Design review of a minibinder against an Acidobacteriota ABM domain

The target was an ABM domain-containing protein from unclassified Acidobacteriota, and the sequence used may be one domain of it.

Target sequence: MAATVHVIARWTARSGKEEELKAVLTALVAPSRREIGCYQYDLLLNPADPRDFCFVERWDGEAALQQHAATPHVKAAREQAQPLAEGPADVRTYHIL

Starting binder, 84 residues: SKEEAKEKIEELLKRIFKGMDIDETGRIARTLIRKAEERDASAEEIFEEILEAAEESPVYRPYYEVFKENKEEVVKAIEELKSQ

Backbone model:
Amino acid sequence: MAATVHVIARWTARSGKEEELKAVLTALVAPSRREIGCYQYDLLLNPADPRDFCFVERWDGEAALQQHAATPHVKAAREQAQPLAEGPADVRTYHIL
Amino acid sequence: SKEEAKEKIEELLKRIFKGMDIDETGRIARTLIRKAEERDASAEEIFEEILEAAEESPVYRPYYEVFKENKEEVVKAIEELKSQ
């Protein structure tokens, strides 16, 4: 049994693109939650900074996370987000201690 | 008990997916179990959601027809877990 993989993925919107980025990232939530191996997929907004978005995710092992990264909905979101964000997402993976 | 119901789901999927990848079979089972525990959705809604996910996934597409053919047994197993 593979260990659960926890993911924190931060996206920072370009100034003036906050609502457009929010829409692109929100569109990921339902399809991602439906994936086999997805245990959690939450989109968060920093209440002190409307440009600061974060995904909190849990996956059934590295294989499930790799499958997620290859889906059409993730590929579409990455393409759509590129002009709206201050660079690529800061994606970090963790295991529970 | 909840644990017995989870074991039944795991054993059911091992049986209907006999000869297929053990890790993938296990992930389908764990996904069903997690959804049954965390959501108010009916067993049928959970089944249909996973069936659609399998259809759309190159990795899980090979499981689609067998999963679909065994709907009645799978839904009953999910209902049993939700009743615990």

The site comprised the target's loop from E35 to C38, helical residues R33, R34, A63, A64 and Q67, strand residues Y39 and R58, and loop residues M1 and D60. The binder met it with its second and third helices and a following loop. All structures and effects on binding described here came from computation, and none was measured. Each mutant was made from the best design so far and compared with it.

The first swap, R30->Y, replaced an arginine in binder helix 2 that lay against target M1 and formed a salt bridge with target D60. It was predicted to weaken binding greatly. The mutant could not be placed on the target with confidence, so its contacts offered no explanation.

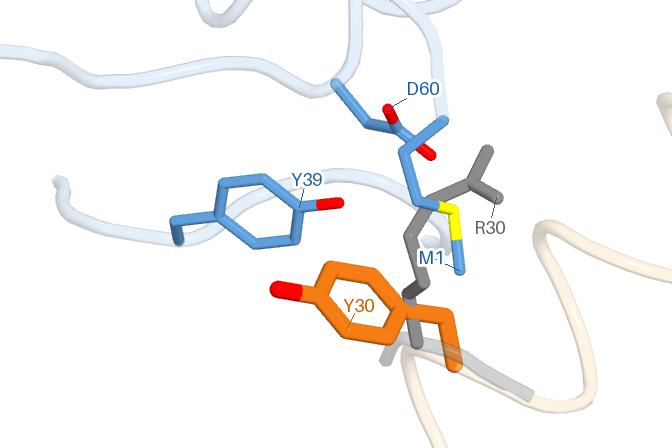
Binder swap R30->Y is shown with the old side chain in gray, the new one in orange, and target M1, Y39 and D60 in blue. Dashes in these pictures mark polar contacts in a single prediction; the text goes by what most predictions agree on, which may be fewer bonds.

Binder R27, on the same helix, touched target I36, G37 and D60, making both a salt bridge and a backbone hydrogen bond to D60. With R27->K, predicted affinity decreased sharply. Lysine still touched G37 and D60 but made neither polar interaction, which suggested that arginine's reach and branched head mattered beyond its charge.

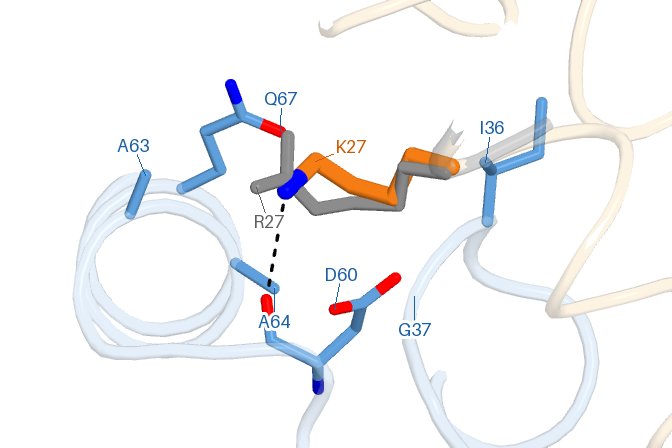
Binder swap R27->K is shown with target I36, G37 and D60.

R27->I put a hydrophobic side chain in place of the same arginine and its bonds to target D60. The predicted effect was negative. Isoleucine rested against target I36 and D60 without polar bonds. Keeping the I36 contact may have been why it cost less than lysine.

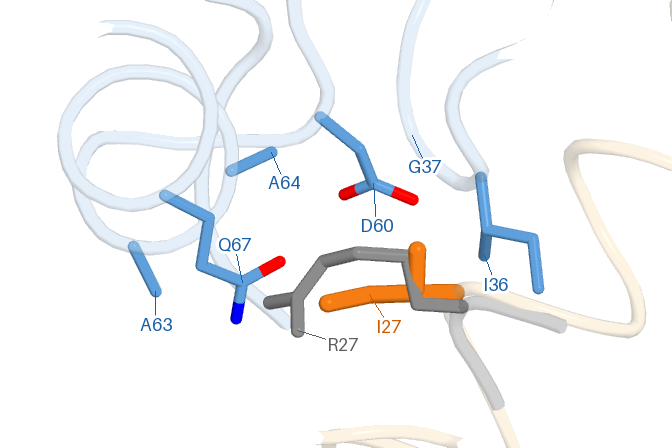
Binder swap R27->I is shown with target I36, G37 and D60.

In binder helix 3, I50->Y enlarged a residue that sat against target I36. This mutant was expected to be a weaker binder. Tyrosine kept that contact, reached target R34 and hydrogen-bonded to the backbone of target R33, but binder R27 lost touch with I36. The ring may have disturbed the surrounding fit.

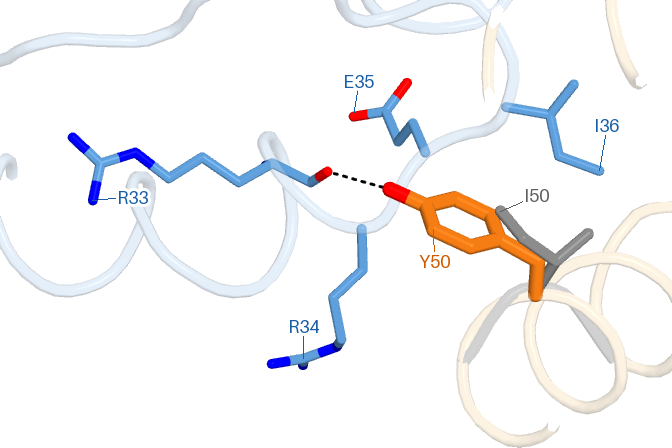
Binder swap I50->Y is shown with target R33, R34 and I36.

K35->Y replaced a lysine in binder helix 2 that hydrogen-bonded to the backbone of target R33. Predicted affinity was essentially unchanged, and the swap was not kept. Tyrosine bonded to the backbone of target C38 instead, plausibly an even trade.

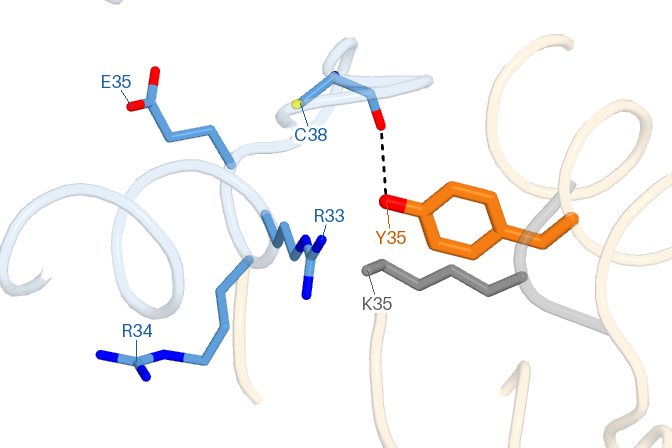
Binder swap K35->Y is shown with target R33 and C38.

Y60->F removed the hydroxyl from a binder loop tyrosine that touched target I36 and Q67 and hydrogen-bonded to the latter. By the model, the mutant was much less likely to bind. Phenylalanine retained only I36, and binder V59 also lost Q67, so the hydroxyl probably helped hold this loop against the target.

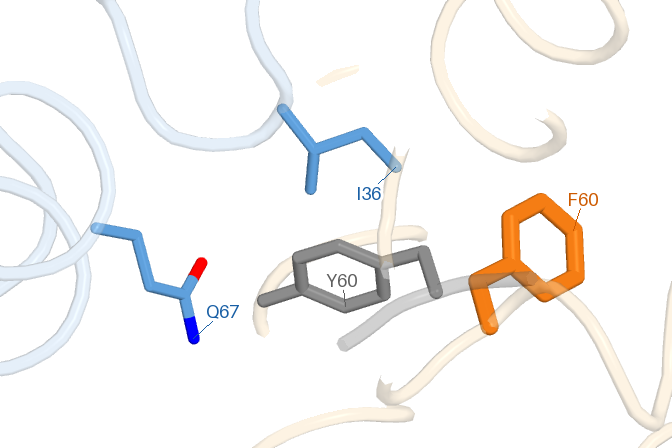
Binder swap Y60->F is shown with target I36 and Q67.

R30->K shortened the binder side chain that touched target M1 and paired with target D60. The predicted effect was strongly negative. Lysine preserved the salt bridge but lost M1, so a charge pair alone appeared insufficient here.

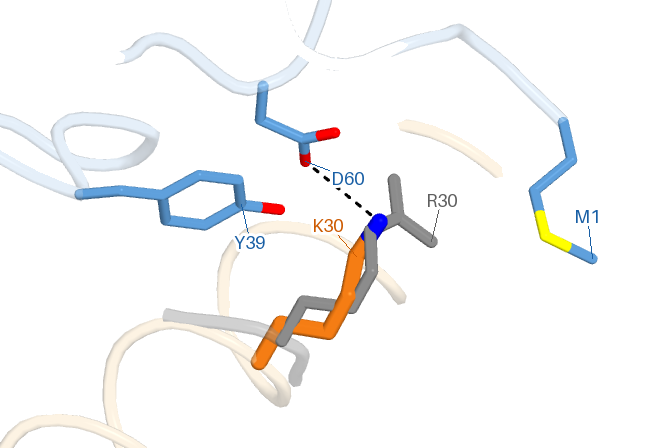
Binder swap R30->K is shown with target M1, Y39 and D60.

I50->W put the largest aromatic side chain where the binder's isoleucine met target I36. Predicted affinity decreased steeply. Tryptophan still touched I36, but binder A53 no longer did, which suggested crowding. New polar links from binder E24 to target Q67 and from binder E52 to target R34 did not compensate.

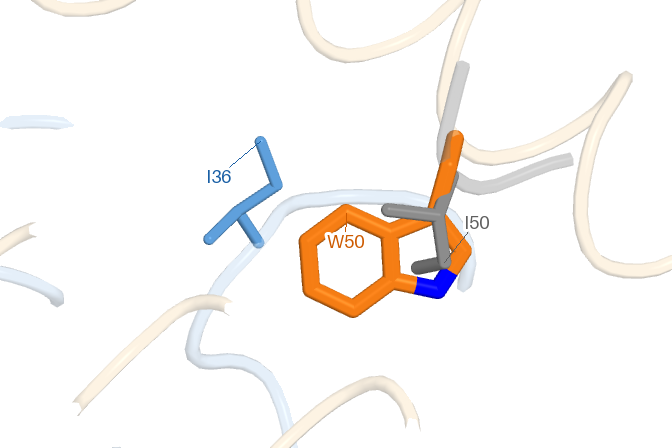
Binder swap I50->W is shown with target I36.

A54->L extended an alanine in binder helix 3 that only grazed target I36. The predicted effect was neutral, and alanine stayed. Leucine made fuller contact with I36 while binder I28 lost its own, apparently just redistributing the packing.

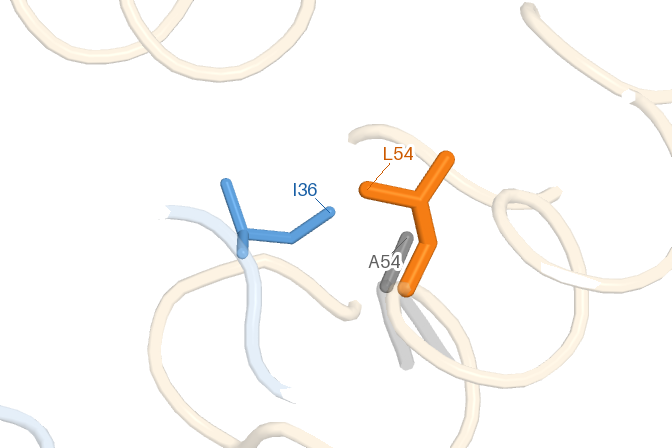
Binder swap A54->L is shown with target I36.

K35->R changed the binder lysine that bonded to the backbone of target R33. It was predicted to strengthen binding, and the mutant became the best design so far. Arginine hydrogen-bonded to the backbones of target R33, E35 and C38, probably because its guanidinium group can donate to several carbonyls at once. Binder R39 also gained a bond to the target R33 backbone. Binder E38 formed a salt bridge with target R58, although that pair had also appeared in earlier mutants that brought no gain.

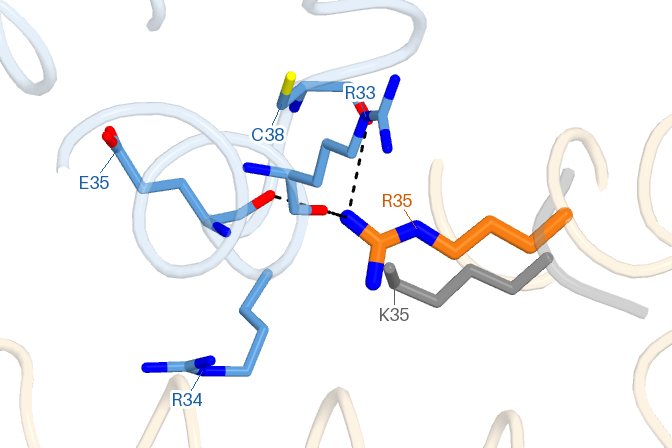
Binder swap K35->R is shown with target R33, E35 and C38.

With binder R35 in place, E52->D shortened a helix 3 glutamate that was marginally in contact with target R34. Predicted affinity held about level, and the swap was dropped. Aspartate made no lasting contact, and there had probably been little to lose.

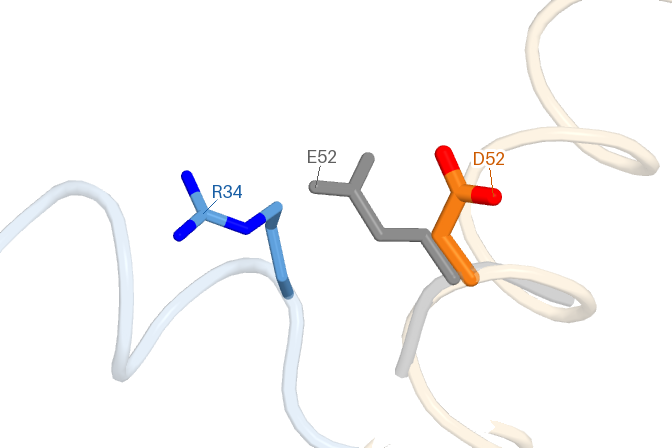
Binder swap E52->D is shown with target R34.

R35->E reversed the charge of the binder residue bonded to the backbones of target R33, E35 and C38. The mutant was expected to be a far weaker binder. Glutamate found no stable partner, and the links made by binder E38 and R39 disappeared too. A carboxylate cannot donate hydrogen bonds to carbonyls, which likely set it apart from lysine, tyrosine and arginine.

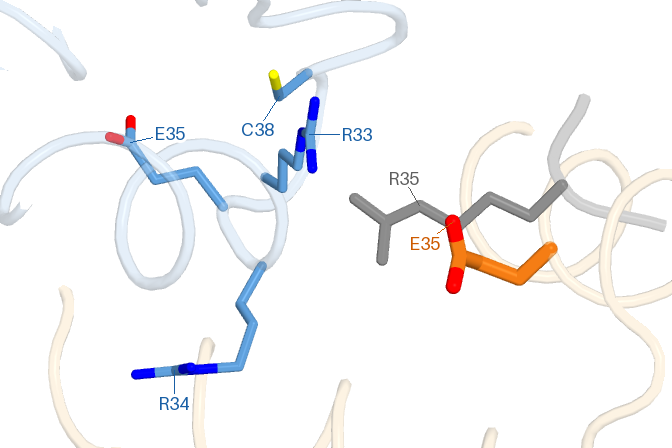
Binder swap R35->E is shown with target R33, E35 and C38.

R27->K was then made in the binder carrying R35, where R27 touched target G37 and held D60 by both side chain and backbone. The swap was predicted to weaken binding. Lysine again stayed against G37 and D60 without the polar bonds, the likely cause, and binder Y60 lost its hydrogen bond to target Q67.

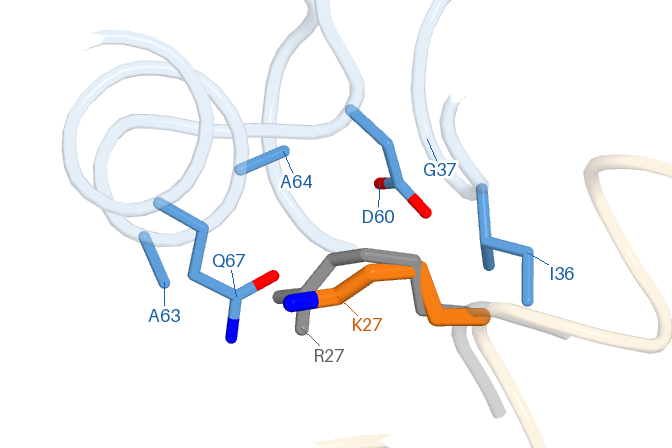
Binder swap R27->K is shown with target G37, D60 and Q67.

R30->K was also repeated in this background, where binder R30 lay against target D60 and formed a salt bridge with it. Predicted affinity decreased greatly. Lysine retained the salt bridge but not the close packing, again suggesting that fit mattered more than charge.

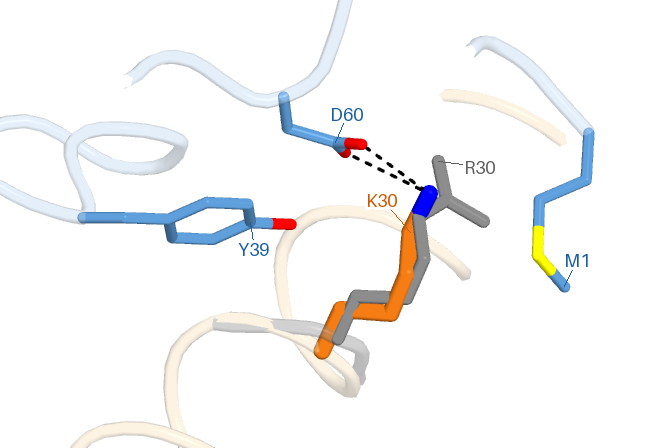
Binder swap R30->K is shown with target M1, Y39 and D60.

E38->A removed the carboxylate in binder helix 2 that paired with target R58. By the model, the mutant was about as likely to bind, and it was not carried forward. Alanine made no steady contact, and binder R39 lost its bond to the target R33 backbone, so neither interaction seemed to contribute much.

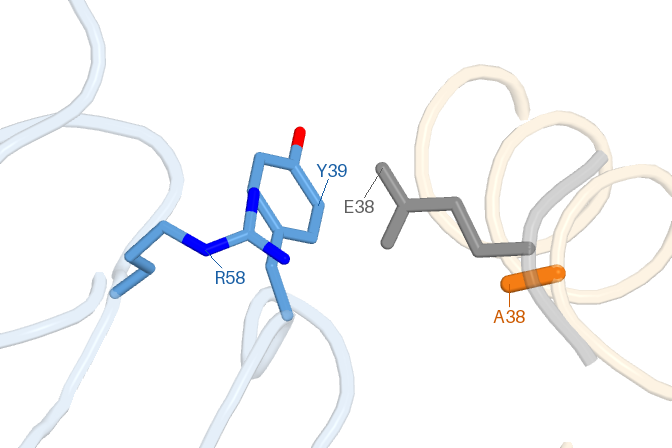
Binder swap E38->A is shown with target Y39 and R58.

R30->N exchanged the binder arginine paired with target D60 for a short, neutral amide. The predicted effect was negligible, and arginine was retained. Asparagine hydrogen-bonded to D60, so a positive charge was dispensable. Arginine and asparagine both have flat hydrogen-bonding ends, which may suit D60 in a way that lysine and tyrosine did not, though the contacts did not settle this.

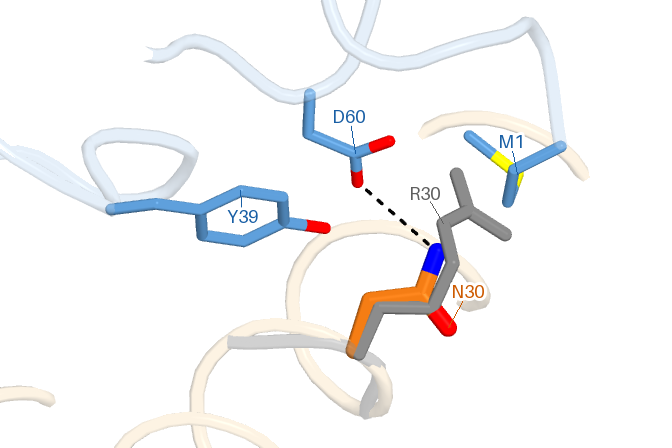
Binder swap R30->N is shown with target M1, Y39 and D60.

A53->K placed a long, charged side chain where binder helix 3 rested on target I36. It was predicted to weaken binding severely. Lysine touched target I36 and R34, bringing its charge close to that arginine, and binder I28 lost I36. Repulsion and crowding were both plausible causes.

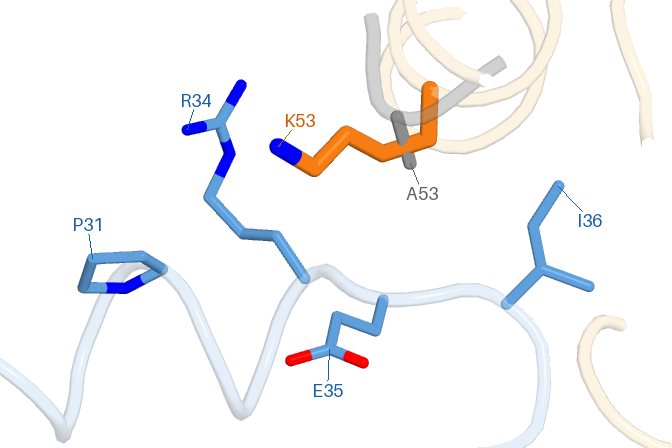
Binder swap A53->K is shown with target R34 and I36.

Y60->E put an acid in place of the binder ring that touched target I36 and hydrogen-bonded to target Q67. A much weaker binder was expected. Glutamate reached only I36, and binder R27 lost its bond to the target D60 backbone. As with phenylalanine, losing Q67 probably contributed.

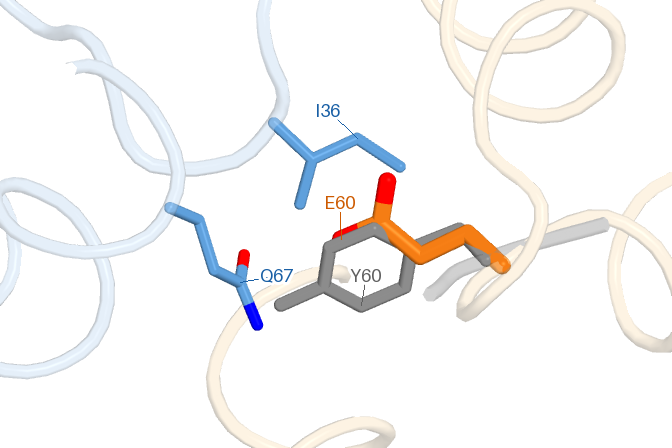
Binder swap Y60->E is shown with target I36 and Q67.

R34->N changed the binder's own R34, in helix 2, which leaned on target Y39 close to the positive charge of target R58. Predicted affinity increased, and the swap was kept. Asparagine maintained the Y39 contact without the charge, so relief of repulsion was the likely reason.

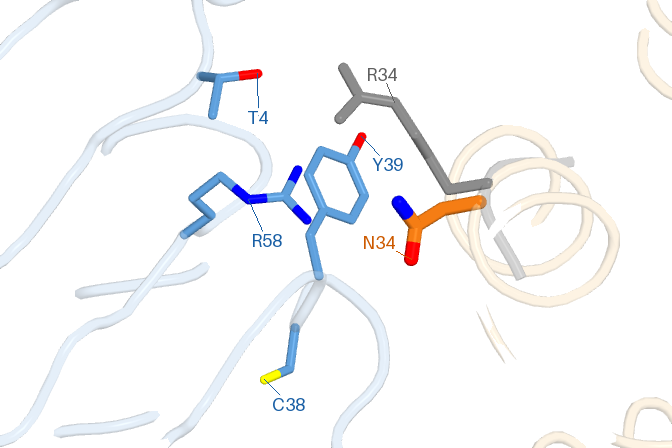
Binder swap R34->N is shown with target Y39 and R58.

The best design overall carried K35->R and R34->N. Its interface was modelled with confidence, and it was expected to be a much stronger binder than the starting design.

Final binder: SKEEAKEKIEELLKRIFKGMDIDETGRIARTLINRAEERDASAEEIFEEILEAAEESPVYRPYYEVFKENKEEVVKAIEELKSQ

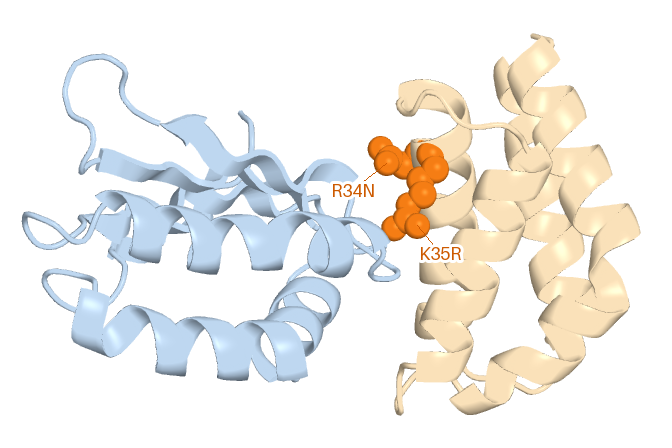
The final complex is shown with the target in pale blue, the binder in pale orange, and the swapped binder side chains N34 and R35 as orange spheres.

The predictions favored a binder that offered hydrogen bonds to the target backbone from R33 to C38 and to target D60. Arginine was the best residue tried at binder position 35. In the final model it bonded to target R33 and E35, while binder R39 reached target R33 and C38, and binder T31 reached target G37. Facing D60, the predictions preferred arginine at binder position 27 and either arginine or asparagine at 30. They also favored neutral asparagine at binder position 34, against target Y39, and tyrosine at binder position 60, spanning target I36 and Q67.

Around target I36, the model favored the compact hydrophobic set of binder I28, I50 and A53, and added bulk brought no gain. The binder choices to avoid, by these predictions, were large aromatics at 50, lysine at 27, 30 or 53, isoleucine at 27, tyrosine at 30, glutamate at 35 or 60, loss of the hydroxyl at 60, and positive charge beside target R58.